Q: The target is a BrnT family toxin from Acetobacteraceae: MEFEWDEAKRLANIDKHGLDFLDVLFVFEEAHLIAPARPTGEEQRWLLTGRLDGRYVSIVFTRRGNAIRVISMRRARNEERKRYQAIFG

The starting minibinder is: QSLFELFLSNFGRDPAELKAQLKAVVKSRLNELRAQGYSPESDEASRELLRQYAALLDIMDEMKEAKERQ

Structure prediction before any mutation:
Amino acid sequence: MEFEWDEAKRLANIDKHGLDFLDVLFVFEEAHLIAPARPTGEEQRWLLTGRLDGRYVSIVFTRRGNAIRVISMRRARNEERKRYQAIFG
Amino acid sequence: QSLFELFLSNFGRDPAELKAQLKAVVKSRLNELRAQGYSPESDEASRELLRQYAALLDIMDEMKEAKERQ
Repeated sequence: MEFEWDEAKRLANIDKHGLDFLDVLFVFEEAHLIAPARPTGEEQRWLLTGRLDGRYVSIVFTRRGNAIRVISMRRARNEERKRYQAIFG
Repeated sequence: QSLFELFLSNFGRDPAELKAQLKAVVKSRLNELRAQGYSPESDEASRELLRQYAALLDIMDEMKEAKERQ
């Protein structure tokens, strides 16, 4: 599984949310939920909710060929965390 | 020491403990790379490290599946 992103967006995400796209593999390797997100233009986006370092995080991504393109990474919203907990405890 | 060498040196240990050790090493090395600053060189090194880790996770999953078939 390959990840890609815009480096400027990675740095902006660290500044805004304190979360680094480099850590997304650690979220994908643990239990997580994926649901469709609202598309931007014609590209289908997905919302992943999972855990990172004892926190709940949500990742917006899309698929580009054989890669996952990371668009944003933030703390999970309450409803997203509750959905995760309902399935995984 | 490469992640592959670390994996081989600890082959035969409890798989969950080995995975936790590999993850801790990868996180520590990523933090060292991030401390060098954000550059094309450090980003490429970080991505290569993560590729190695992902490959080892796949190997460990394949070995677990093979053992369960025995």

A: All structures here are models, so every effect on binding is computed rather than measured.

Q: The first mutant is D43A+R47P, in the binder's third helix. Asp43 forms a salt bridge with target Arg10 but lies near the like-charged Glu7, while Arg47 grazes target Phe3 and Trp5. What happens?

A: Predicted binding is weaker. Ala43 only brushes target Glu7, Pro47 brushes Leu22, and binder Tyr38 leaves target Ile14. The lost bridge and a helix-straining proline could both contribute.

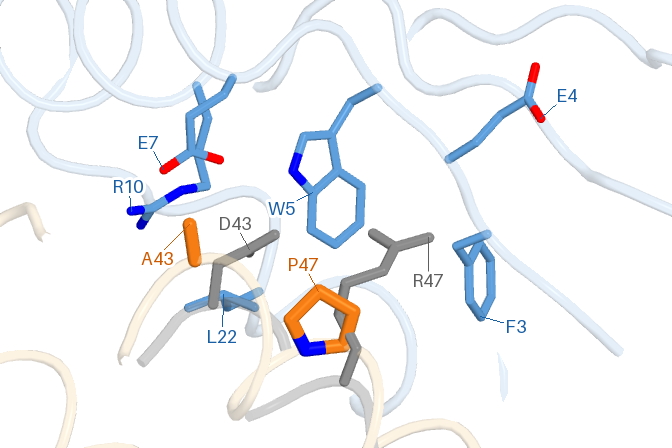
D43A+R47P near target Trp5, Glu7 and Arg10, with old side chains gray, new ones orange and target residues blue. Each close-up shows one of several predicted models, with close polar atoms joined by dashes; only those that persist from model to model count as bonds in the text.

Q: What about K27I+Y53E? Lys27, in the second helix, rests on target Phe26 and pairs with Asp53. Binder Tyr53 packs against target Leu25, Phe26 and Glu29, hydrogen-bonding to the last.

A: The modelled interaction gets much weaker, with no reliable placement of the binder. Isoleucine cannot form a salt bridge, and glutamate would put negative charge beside target Glu29.

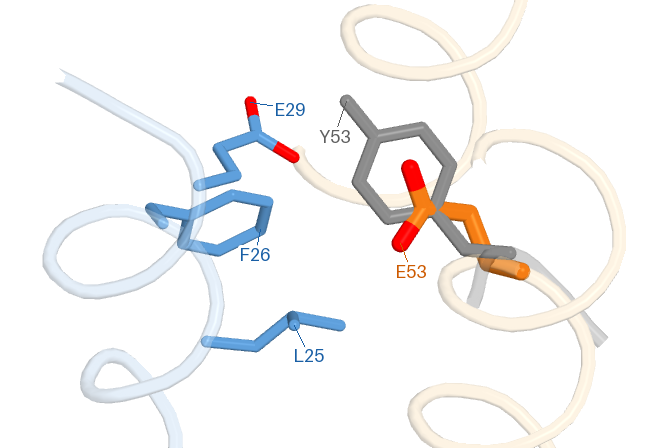
Y53E overlaid on the earlier pose, beside target Leu25, Phe26 and Glu29.

Q: And K19Y+R47E? Lys19, in the second helix, just reaches target Glu29, and Arg47 skims target Phe3 and Trp5.

A: This mutant is predicted to bind far more weakly, and its position is uncertain. Both substitutions remove positive charge near acidic target residues, which may matter despite the light contacts.

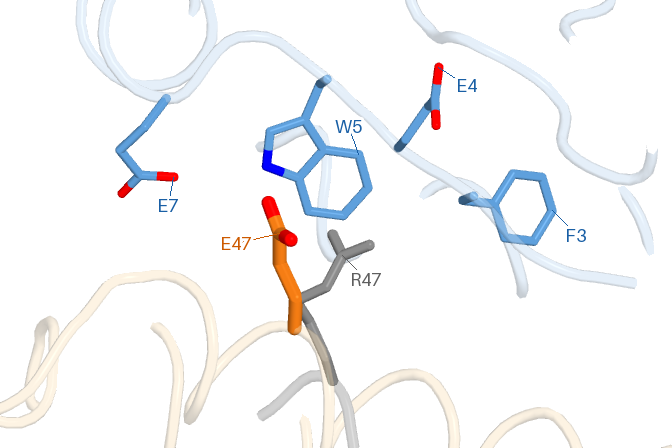
R47E overlaid on the earlier pose, near target Phe3, Glu4, Trp5 and Glu7.

Q: K19T+L50F changes Lys19 again, along with Leu50, which sits against target Leu22 from the third helix. How does it fare?

A: Predicted binding is much weaker, and no dependable pose emerges. Phenylalanine may be too bulky here, though the lost charge at 19 could also be responsible.

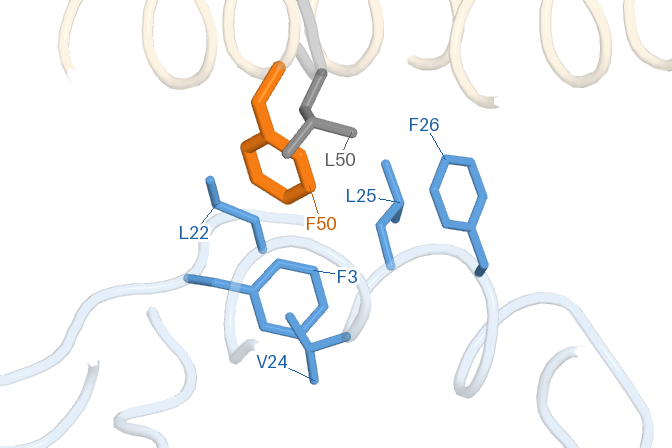
L50F among target Leu22, Leu25 and Phe26.

Q: V26F+Y53W enlarges binder Val26, which touches target Phe26, and binder Tyr53, which covers target Leu25, Phe26 and Glu29. What follows?

A: The modelled interaction weakens sharply. The binder's new phenylalanine still meets target Phe26, and Trp53 keeps Leu25 and the hydrogen bond but stops packing on Phe26 and Glu29. Binder Leu50 moves from target Leu22 to Trp5, suggesting that the added bulk disturbs the fit.

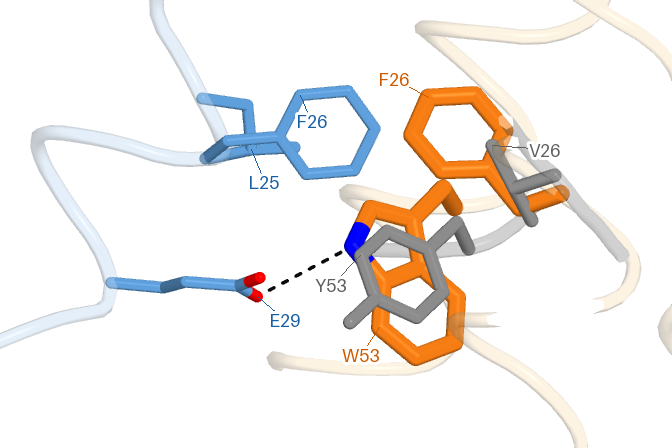
V26F+Y53W beside target Leu25, Phe26 and Glu29.

Q: What does K27R+R47P do? Lys27 contacts target Phe26 and Asp53, and Arg47 lightly touches target Phe3 and Trp5.

A: It is predicted to bind much more weakly. Arg27 preserves the lysine's contacts, while Pro47 has no lasting ones. Proline inside a helix is the likelier cause, though it isn't tested alone.

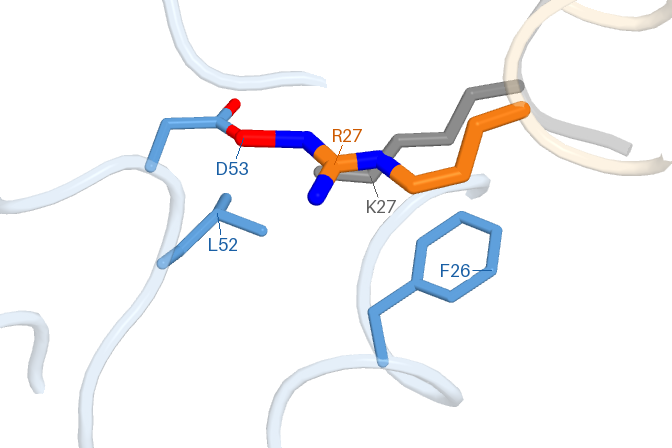
K27R near target Phe26, Leu52 and Asp53.

Q: R51K+L57F alters the third helix, where Arg51 has no steady partner and Leu57 grazes target Glu29. What is the result?

A: Predicted binding is weaker. Lys51 brushes target Glu2 and Phe57 packs against Glu29, so the contacts don't explain the decline.

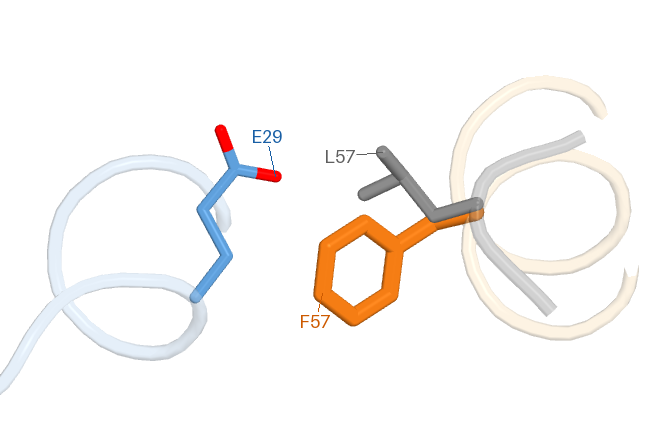
L57F beside target Glu29.

Q: And R47G+L57F, which replaces the same leucine and the arginine skimming target Phe3 and Trp5?

A: The modelled interaction gets far weaker. Phe57 again meets target Glu29, while Gly47 makes no steady contact. The steeper fall than in the previous mutant points to glycine, which removes a charge and tends to loosen helices.

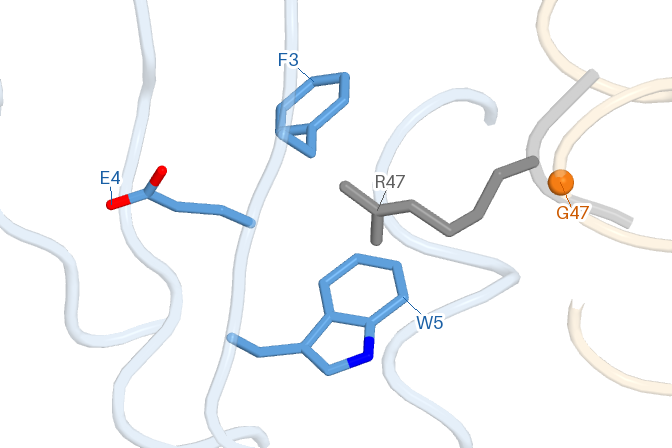
R47G near target Phe3, Glu4 and Trp5.

Q: K19R+V26A changes the lysine just reaching target Glu29 and the valine against target Phe26. How does it compare?

A: Predicted binding is stronger, and this becomes the incumbent. Arg19 forms a salt bridge with target Glu29, although binder Tyr53 stops packing on that residue, and Ala26 still touches target Phe26. Arginine's reach and alanine's small size may both help.

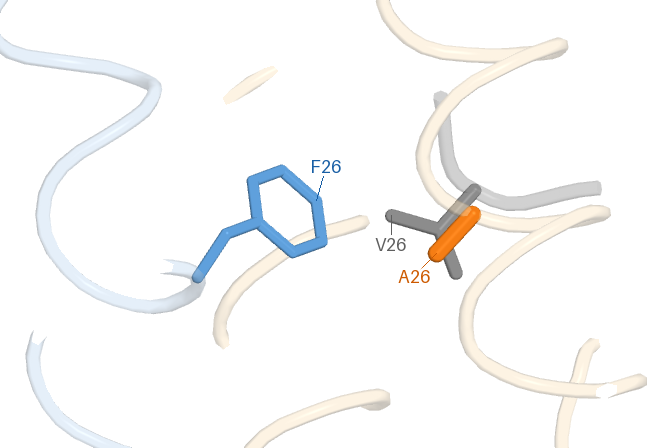
V26A against target Phe26.

Q: On that background, what about K27P+R34K? Lys27 contacts target Phe26 and Asp53, and Arg34, further along the second helix, bridges target Asp20 and Asp23.

A: Predicted binding is far weaker, with no trustworthy pose. Proline removes a positive charge and probably distorts the helix, while lysine may bridge the aspartates less well.

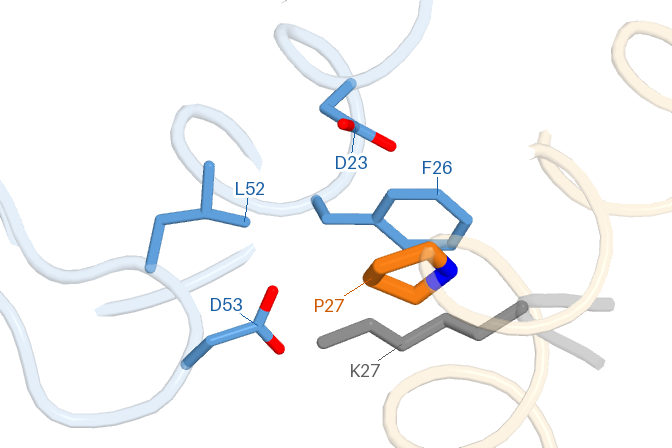
K27P overlaid on the earlier pose, near target Asp23, Phe26 and Asp53.

Q: R19M+A26I replaces the arginine paired with target Glu29 and the alanine on target Phe26. What happens?

A: The mutant is predicted to bind much more weakly. Met19 has no stable partner, and Ile26 still touches target Phe26. The lost bridge is a plausible cause, perhaps with crowding at 26.

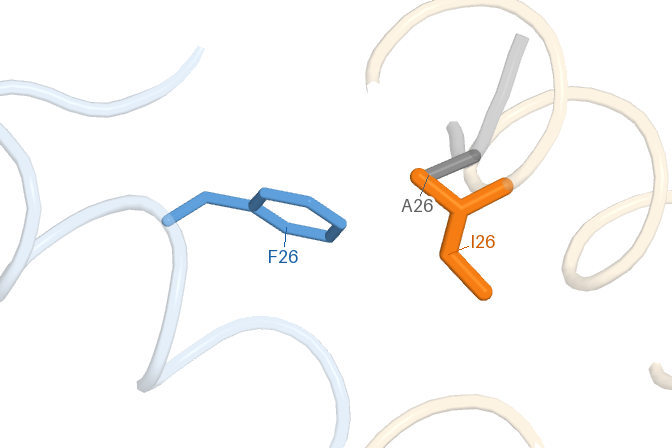
A26I against target Phe26.

Q: And R19Q+L50F? Arg19 pairs with target Glu29, and Leu50 now packs against both target Leu22 and Phe26.

A: The modelled interaction gets much weaker, and the binder's placement is unreliable. Phenylalanine at 50 again looks unwelcome, but again it comes with a charge loss at 19.

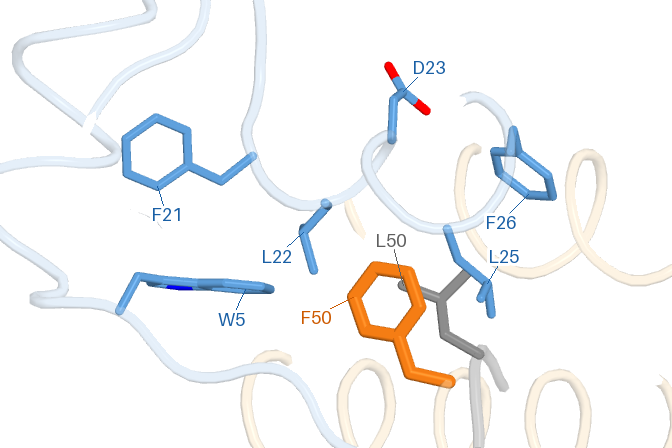
L50F among target Leu22, Leu25 and Phe26.

Q: What does R19L+L50I do at those same contacts?

A: Predicted binding is weaker. Leu19 loses target Glu29, and Ile50 keeps Phe26 but not Leu22. The milder decline suggests that isoleucine fits better than phenylalanine, although position 19 differs too.

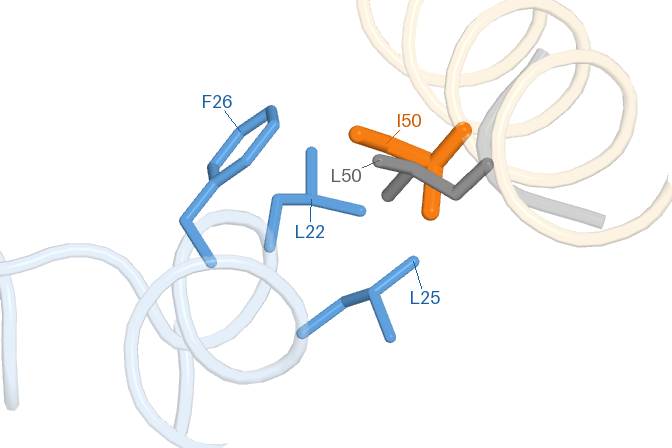
L50I near target Leu22, Leu25 and Phe26.

Q: In L30M+R34K, binder Leu30 starts against target Leu22 and Phe26, and Arg34 bridges target Asp20 and Asp23. How does it fare?

A: It is predicted to bind more weakly. Met30 retains only Phe26, and Lys34 bridges Asp23 but merely packs on Asp20. Binder Leu50 also loses target Leu22 and Phe26, so both packing and charge pairing seem to suffer.

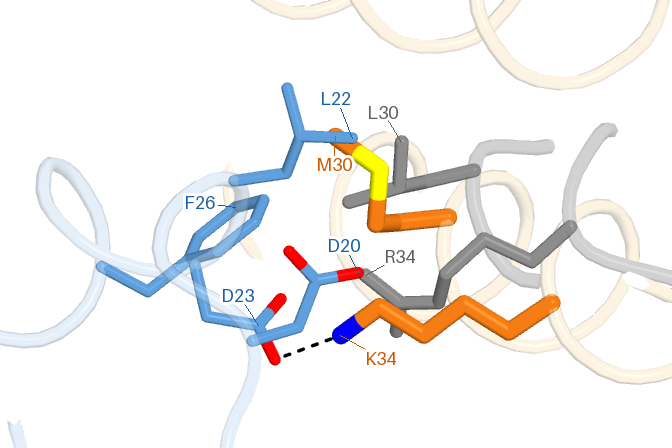
L30M+R34K near target Asp20, Leu22, Asp23 and Phe26.

Q: What about D43W+A54I? Asp43 pairs with target Arg10 near Glu7, and Ala54 grazes target Met1 and Leu25.

A: The modelled interaction weakens greatly. Trp43 packs on target Glu7 and Ile54 on Leu25, but the Arg10 bridge goes. Binder Arg47 also loses the contacts it has in the incumbent, with target Trp5 and Glu7. The new packing apparently cannot replace those pairings.

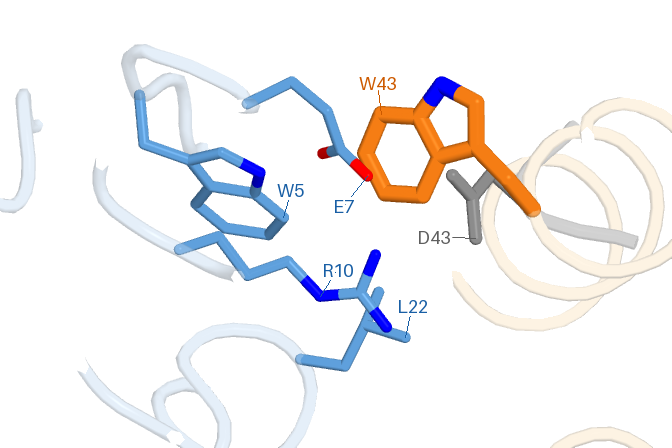
D43W among target Trp5, Glu7, Arg10 and Leu22.

Q: Y38M+R47K changes a loop tyrosine lying on target Arg10, Leu11 and Ile14, and the arginine that packs on target Trp5 and bridges Glu7. What follows?

A: The modelled interaction gets stronger, making this the incumbent. Met38 touches only Leu11, and Lys47 keeps the Glu7 bridge without the Trp5 packing. The contacts don't account for the gain.

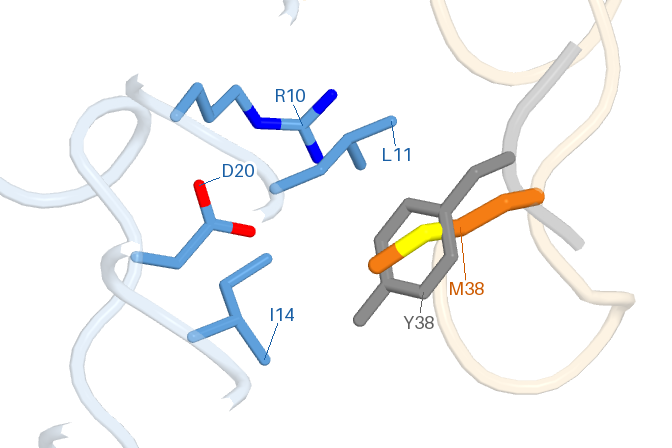
Y38M near target Arg10, Leu11 and Ile14.

Q: And S46Y+K47N? Ser46, in the third helix, touches target Leu22, and Lys47 pairs with target Glu7.

A: Predicted binding is weaker. Tyr46 packs against target Phe3, Trp5, Leu22 and Leu25 and hydrogen-bonds to the Leu22 backbone, while Asn47 meets Glu2. But the binder shifts, and its bridges to target Glu7, Glu29 and Glu30 break, probably outweighing the new packing.

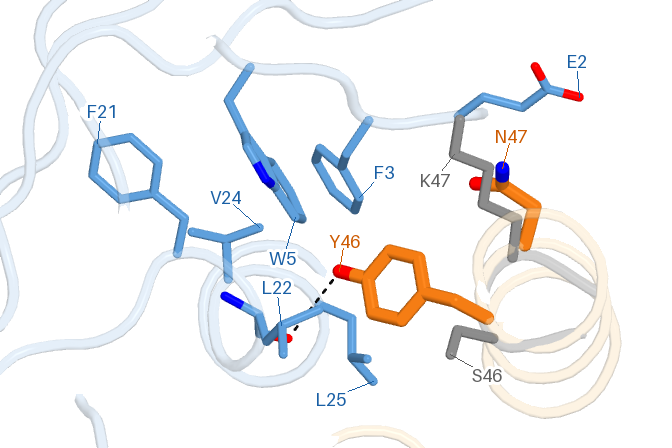
S46Y+K47N with the old binder overlaid on the new pose, near target Glu2, Phe3, Trp5, Leu22 and Leu25.

Q: What does K23E+D58P do? Lys23, in the second helix, rests on target Phe26 and bridges Glu29 and Glu30. Asp58 hydrogen-bonds to the backbone of target Met1.

A: This mutant is predicted to bind far more weakly. Glu23 keeps Phe26 but faces the like-charged target Glu30, and Pro58 loses the hydrogen bond. Charge repulsion and strain in the third helix are both plausible.

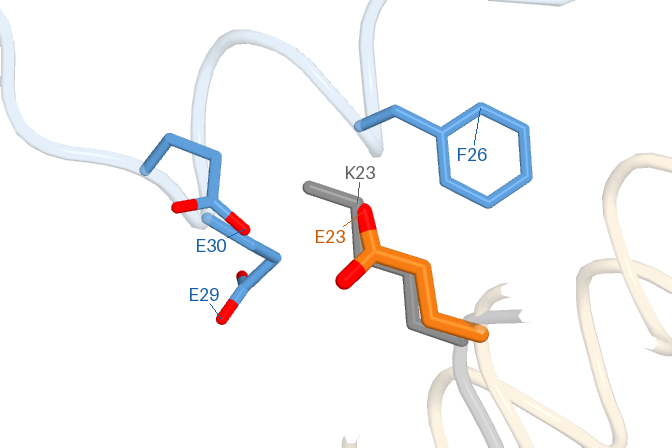
K23E near target Phe26, Glu29 and Glu30.

Q: K23R+L50I changes that same lysine and the leucine against target Leu22 and Phe26. What is the result?

A: Predicted binding is stronger, so this becomes the incumbent. Arg23 packs on target Phe26 and Glu30, bridges Glu30 rather than both glutamates, and hydrogen-bonds to the Phe26 backbone. Ile50 keeps Leu22 and Phe26. Binder Lys27 gains a bridge to target Asp23, while binder Met38 leaves target Leu11 and Tyr53 loses its hydrogen bond. Arginine's extra hydrogen-bonding capacity may help, but neither substitution is isolated.

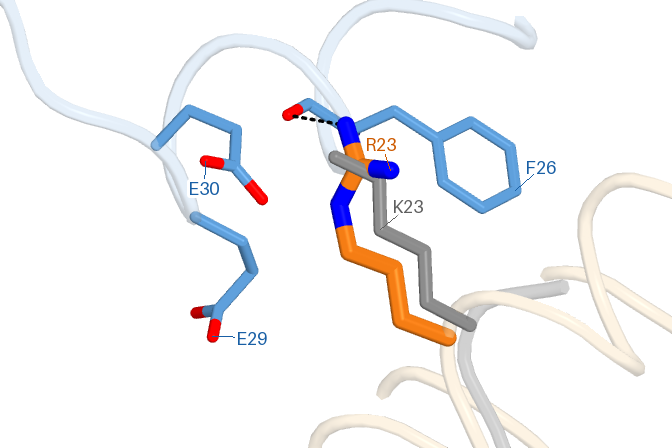
K23R beside target Phe26, Glu29 and Glu30.

Q: Which design is best overall?

A: That last incumbent, K19R+K23R+V26A+Y38M+R47K+L50I relative to the start. It has a confidently modelled interface and is predicted to bind far more tightly than the starting design.

Its sequence is: QSLFELFLSNFGRDPAELRAQLRAVAKSRLNELRAQGMSPESDEASKELIRQYAALLDIMDEMKEAKERQ

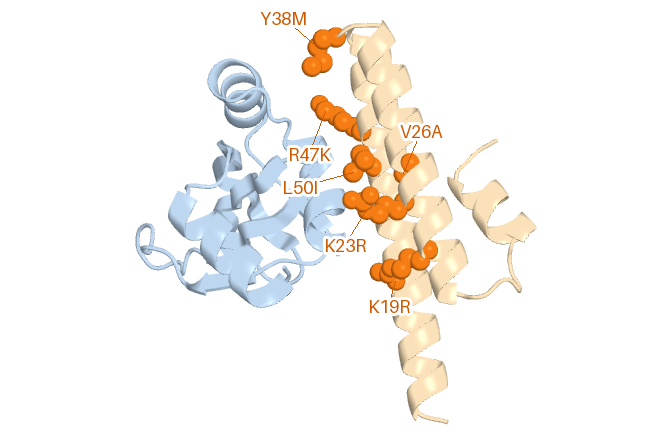
The final complex, with the target pale blue, the binder pale orange and changed side chains as orange spheres.

Q: What does this target want from a binder?

A: The predictions favor a snug hydrophobic center surrounded by complementary charges, though paired substitutions leave individual preferences tentative. Target Leu22, Leu25 and Phe26 are best covered by a small binder residue at 26, isoleucine or leucine at 50, tyrosine at 53 and leucine at 57.

Around them, the models prefer binder Arg19 facing target Glu29, Arg23 facing Glu30, Lys27 facing Asp23 and Asp53, Arg34 facing Asp20 and Asp23, and Lys47 facing Glu7. Binder Asp43 pairs with target Arg10, and Asp58 hydrogen-bonds to the target's Met1 backbone.

They disfavor removing or reversing those charges, putting proline or glycine in the contacting helices, and adding bulk at binder positions 26, 46, 50 or 53. Extra packing that costs salt bridges is predicted to weaken binding.